The target was a LuxR C-terminal-related transcriptional regulator from Kitasatospora.

Target sequence: MTAVDDALGDLRTSASRIGSLSDRQEEVLHLLVLDLSNQQVADHLGITERTVKAHVAALMDRLGVHSRLRLAMVALYHRMTTVPADNGHDANDRLDS

Starting binder: IERELRRRIMAGFRKAFADTIELERAMRETGDQEAINALTARVKSYLRQIGDLIDELRAAARRRAA

The two are predicted to dock like this:
């Protein structure tokens, strides 16, 4: 499926940009994964819904996505990639052996 | 076990993207609200499953590292 394969490639690219997010943007992104509404995110963080909407727009622009569902997928993919691989990890772990 | 979890996570992403692409097409082309609602619910369900699998992956990695 070419369209799905393209989306997966875009996912990797978008996830690579997460390191550039501010701490606040990462907090907003995490809450969006939990399927919280903008108001629920606002209540959780102690900010206004308007401010949440601004953060969501900035996240979509920064990460190159155009929907909240795709944004959540980028966030989840990034969470997966932060988990260290097992002992079969590639040569990058061999620095101190 | 972690390799299998990563495979299941990626399979989940493929299913979620397939439904998201169809959802976006329905919104753009047909406006079929029943299809849009059903696809939205399915995508959200896959995202919950993916999140759960990632939690399992993190727990497995912590056990291995301990």

All structures and binding changes described here were computed, not measured in a lab.

The first mutant made the substitutions F17N/E24R/K44A/L47I in the starting binder, the initial baseline. Binder F17 had rested on target A7, L8, L11 and M73, and L47 on M73 and L76, while E24 and K44 formed salt bridges to target R70 and D35. Predicted affinity dropped sharply. N17 hydrogen-bonded to target R70 but kept only A7 of its old partners, and both salt bridges vanished. Losing hydrophobic contact and charge pairing together probably outweighed I47's wider reach.

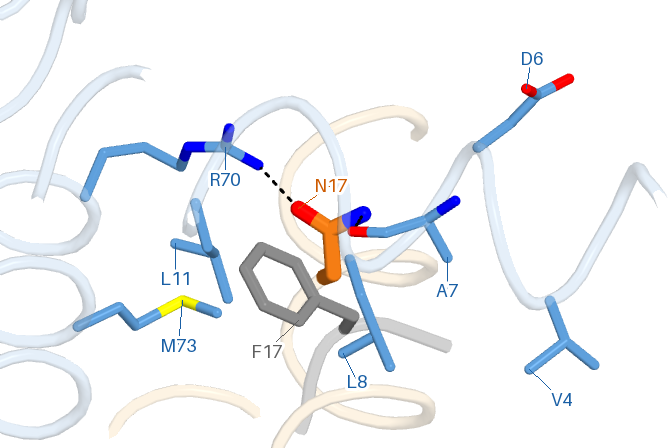
F17N near target A7, L8, R70 and M73, with the old side chain gray, the new one orange and target residues blue. Throughout, dashed lines are the polar contacts of just the one model drawn; the text goes by what most predictions agree on, which may be fewer bonds.

Next came R6M/I9V/G51E/L57I. Binder R6 had hydrogen-bonded to the backbone of target V83, while I9, G51 and L57 met target M80, L76 (faintly) and V83. The substitutions left predicted binding about the same, and the baseline stayed. V9 still reached target M80 and E51 paired with target R79, but M6 and I57 lost contact, so gains and losses may have cancelled.

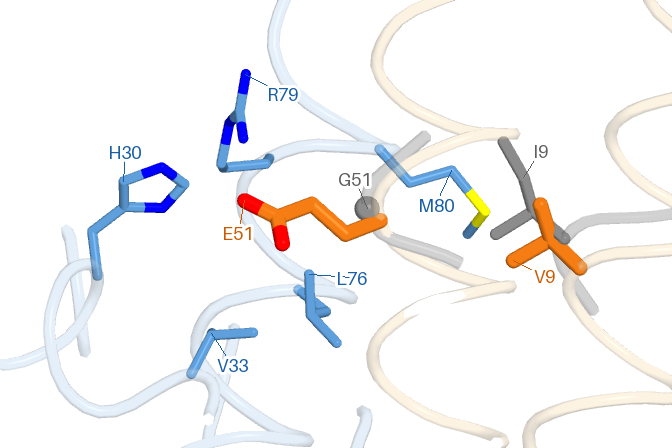
G51E and I9V with target V33, L76, R79 and M80.

F13V/L57F replaced a binder ring nestled among target L11, M73, L76 and Y77, along with the leucine on target V83. Modelled engagement of the target waned. V13 only grazed target L8 and L11, F57 settled on target M80, and binder R6 and R64 lost their hydrogen bonds to the target's backbone. Either substitution could have been responsible.

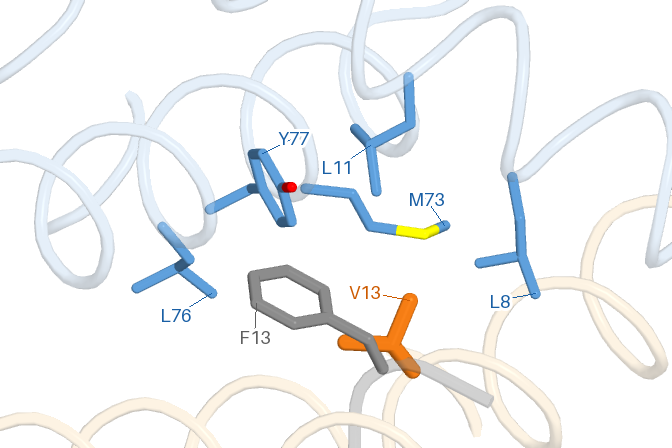
F13V among target L8, L11, M73, L76 and Y77.

I9K/A16S changed binder residues lying against target M80 and M73, respectively. Computed affinity fell steeply, and the mutant could not be reliably placed on the target. Charged or polar groups plausibly suited those greasy methionines poorly.

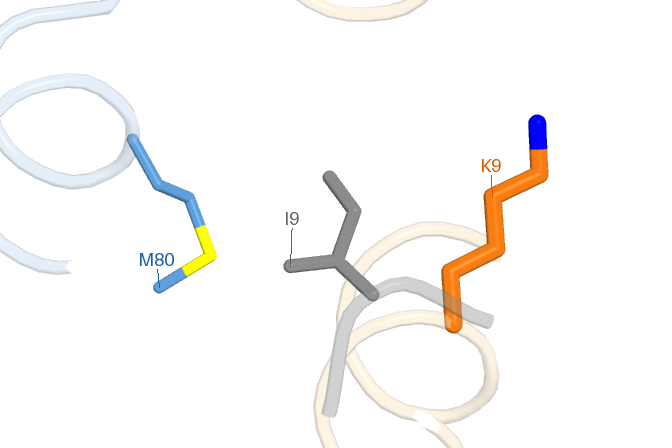
I9K beside target M80, with the mutant laid onto the earlier design's pose.

In L47G/I54Y, the original leucine had covered target M73 and L76, and the isoleucine target L76, R79 and M80. Introducing the pair greatly lowered predicted binding and left the pose uncertain. Glycine removes a side chain and destabilizes helices, while tyrosine may have been too bulky, but their effects were not separated.

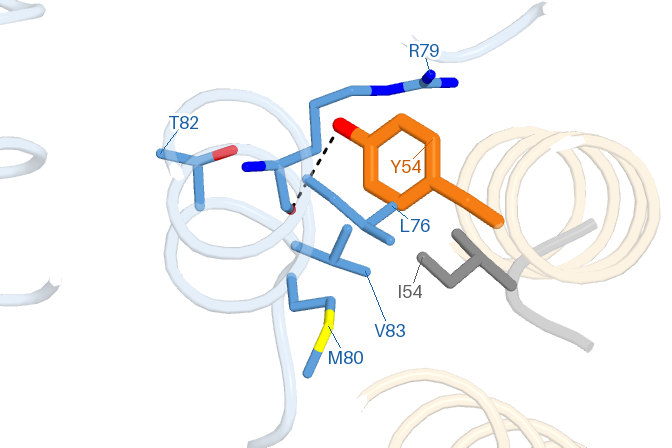
I54Y with target L76, R79, M80 and V83.

G12L/F17L/T20D/R28E altered binder F17, on the target patch around L8, and T20, on target M73. G12 and R28 had no lasting contacts. Predicted engagement intensified, and this mutant became the baseline. D20 formed a salt bridge with target R70 while still touching M73, L17 lay against target A7, L8, R70 and M73, and binder M10 reached target L8. The likely benefit was an added charge pair beside a position that, unlike in F17N, stayed hydrophobic.

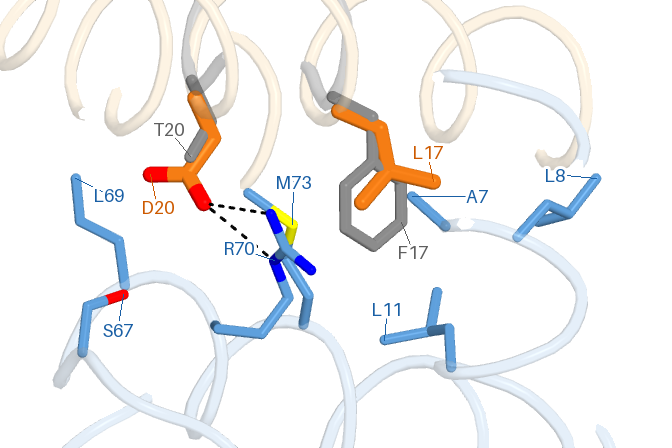
F17L and T20D with target A7, L8, R70 and M73.

On that baseline came F13N/I54L/L57N/A61G. Binder F13 had occupied its hydrophobic pocket, I54 spanned target L76, R79 and M80, L57 touched target V83, and A61 skimmed target V83 and P84. Expected affinity hardly moved, and the substitutions were not kept. N13 and N57 made only glancing contact, and L54 lost target L76. The contacts did not explain this tolerance, which cautioned against calling F13 indispensable.

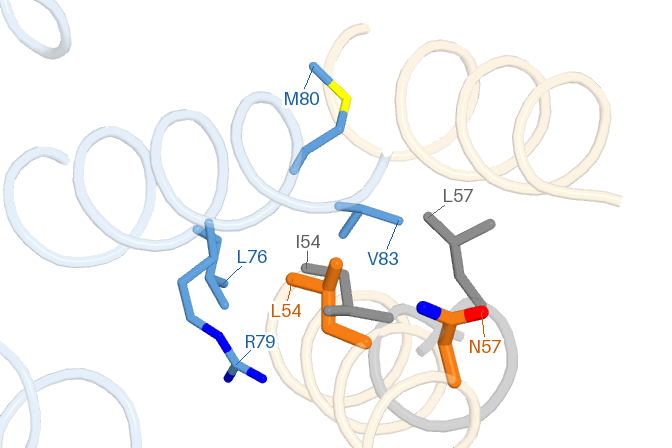
I54L and L57N with target L76, R79, M80 and V83.

K44R/R58I swapped the binder lysine on target D35 and L69, and an arginine close to the similarly charged target R79. The pair left predicted binding essentially intact and was not carried forward. R44 preserved the salt bridge to target D35, probably making it a fair stand-in. I58 touched target V83, but removing the like charge brought no evident gain.

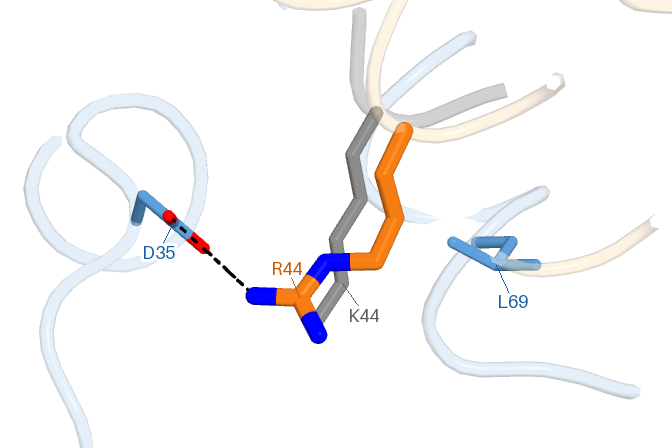
K44R beside target D35 and L69.

F13P/K44A removed both the binder's pocket-filling ring and its salt bridge to target D35. Modelled engagement weakened drastically. Neither new residue held a contact, and binder M10 lost target L8 and Y77. Since asparagine had been tolerated at position 13, helix distortion by proline, the missing charge pair, or both seemed likelier causes than loss of the ring alone.

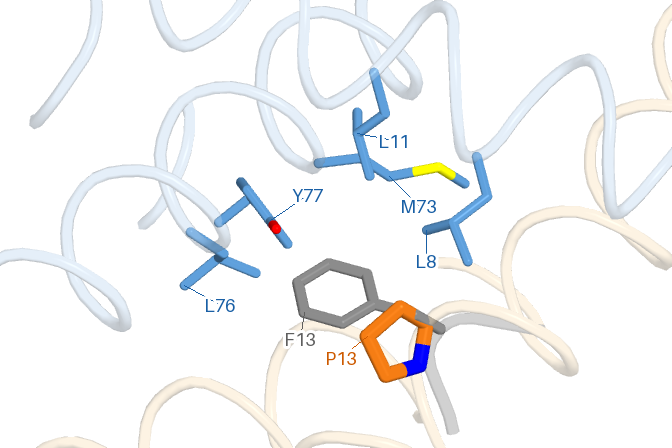
F13P with target L8, L11, M73, L76 and Y77.

E28R/N37D/A38R/R42A rearranged charges at binder positions with no stable hold on the target. Computed affinity stayed roughly level, and the baseline was retained. The new residues made no lasting contacts either, which probably explained the indifference.

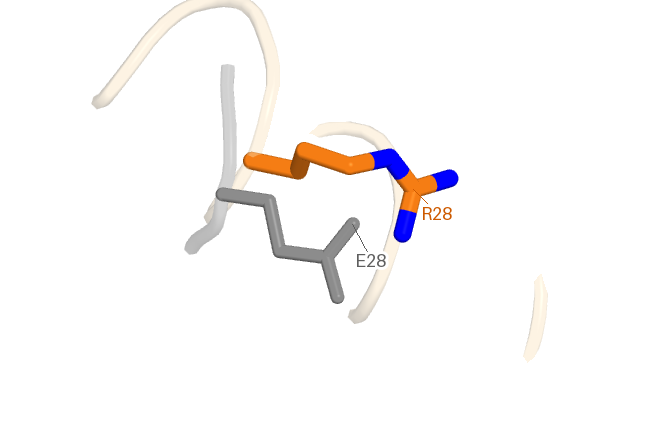
E28R, with no target residue close enough to draw.

Before D20E/L47I/R58Y, binder D20 paired with target R70, L47 lay on target M73 and L76, and R58 sat near target R79. Introducing them made little difference to predicted binding, so the baseline stood. E20 kept the salt bridge and added hydrogen bonds to target S67 and the R70 backbone. I47 gained target L69 and A72, and Y58 hydrogen-bonded to target T82 and the R79 backbone. However, binder R14, A16 and E24 let go of target L8, M73 and R70, respectively, perhaps offsetting those gains.

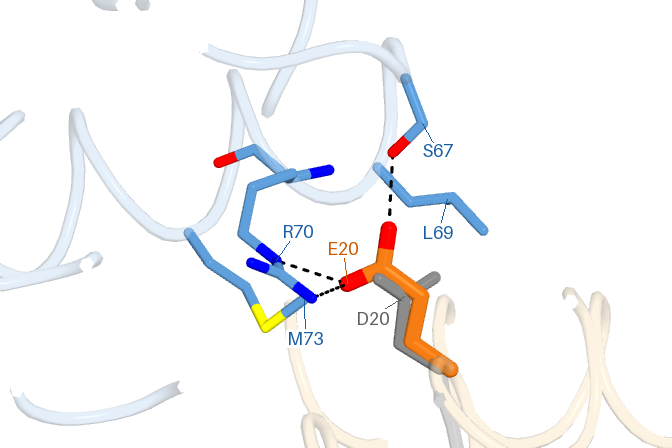
D20E with target S67, L69, R70 and M73.

R58E/A66Q reversed the binder charge facing target R79 and changed the last residue, which had no regular partner. Predicted engagement strengthened, making this the new baseline. E58 formed a salt bridge with target R79, and binder R64 gained one with target D86, while Q66 stayed free. Turning repulsion into attraction was the likeliest reason, as mutants with uncharged isoleucine or tyrosine at position 58 had shown no gain.

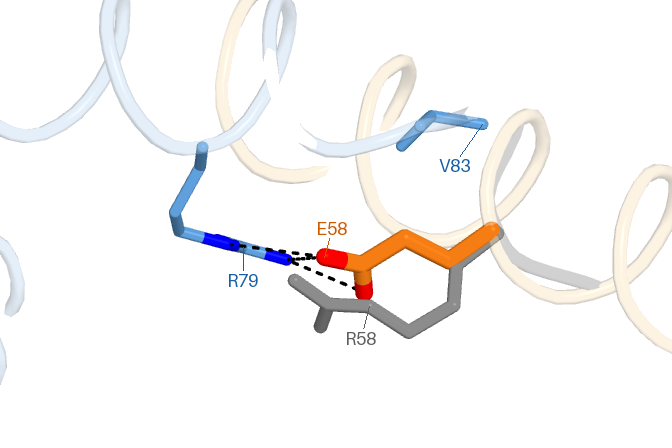
R58E with target R79 and V83, the old binder laid onto the new pose.

D19T/E22A/Q33E changed binder residues that lacked persistent target contacts. Under these substitutions, expected affinity barely shifted, and they were set aside. The replacements also stayed off the target, consistent with the flat result.

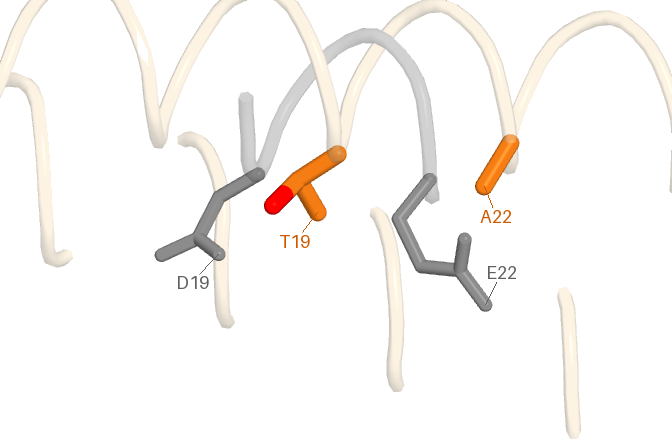
D19T and E22A, with no target residue near enough to show.

I1S/M27E/Q33E likewise involved binder positions without regular partners on the target. Introducing it raised predicted binding, and all three substitutions joined the baseline. No new residue made a lasting contact, so the interface offered no explanation. Q33E had also appeared in the previous mutant, hinting that the other substitutions or the combination mattered.

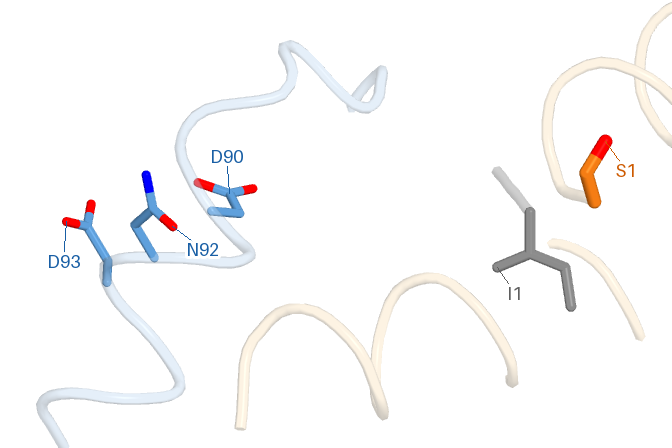
I1S with target D90, N92 and D93.

R6Y/M10Q/T40N followed. Binder R6 had hydrogen-bonded to the backbone of target V83 and P84, M10 had rested on target L8, Y77 and M80, and T40 had brushed target L69. Modelled engagement persisted largely unchanged, and the baseline held. Y6 leaned on target M80, possibly compensating for the lost hydrogen bonds and for Q10, which only grazed target Y77 and M80.

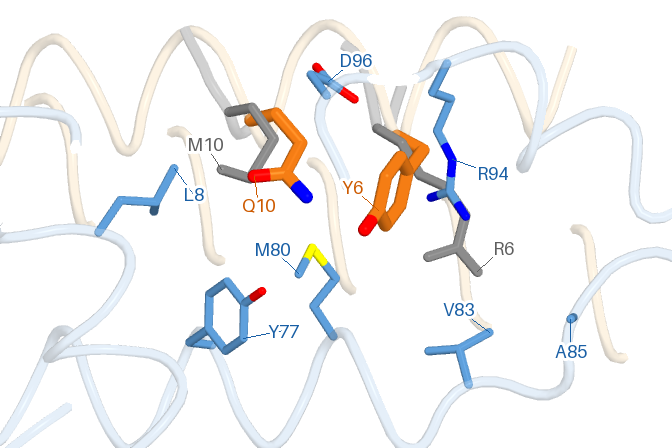
R6Y and M10Q with target L8, Y77, M80 and V83.

E2F/K44L/R64Y replaced three charged binder residues. E2 had skimmed target P84 and D86, K44 had paired with target D35, and R64 had touched target D86 and hydrogen-bonded to the P84 backbone. Predicted affinity moved downward. F2 reached target D86, but L44 kept only target L69, and Y64 lost contact. The missing salt bridge and hydrogen bond were plausible causes.

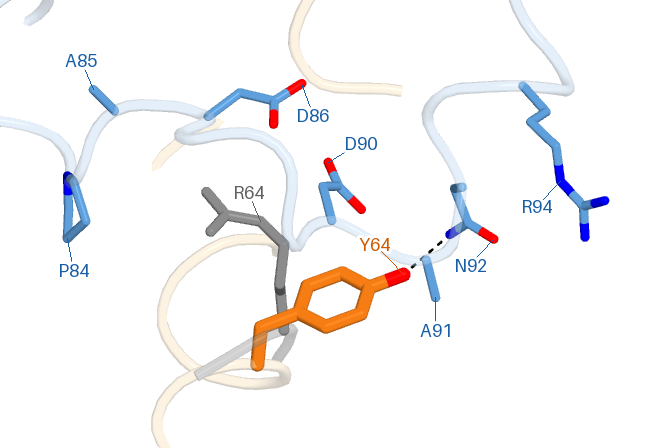
R64Y with target P84, A85, D86 and R94.

The best design was therefore the one completed by I1S/M27E/Q33E. It carried I1S/G12L/F17L/T20D/M27E/R28E/Q33E/R58E/A66Q and was predicted to bind far better than the start, with a confidently modelled interface.

Final binder: SERELRRRIMALFRKALADDIELERAEEETGDEEAINALTARVKSYLRQIGDLIDELEAAARRRAQ

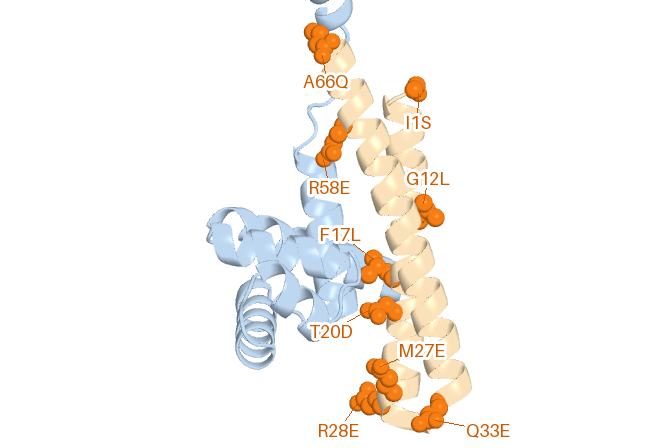
The final complex, with the target pale blue, the binder pale orange and side chains that differ from the start as orange spheres.

For this target, the predictions favored a hydrophobic face edged with complementary charges. Binder I9, M10, F13, A16, L17, L47, I50 and I54 covered the target surface formed by L8, L11, M73, L76, Y77 and M80. Similar aliphatic residues were tolerated at 9, 47 and 54, and in some combinations even polar ones at 10 and 13. Around that core, the preferred design placed acids at binder 20 and 24 for target R70, and at 55 and 58 for target R79. It placed basic residues at 14 and 44 for target D5 and D35, and arginines at 6 and 64 against the backbone of the target's loop.

The predictions disfavored mutants with lysine at binder 9 plus serine at 16, asparagine at 17, proline or valine at 13, or glycine at 47 plus tyrosine at 54. Every mutant that removed the positive charge at 44 also fared worse. Because substitutions always came in groups, these were warnings about combinations rather than verdicts on single residues.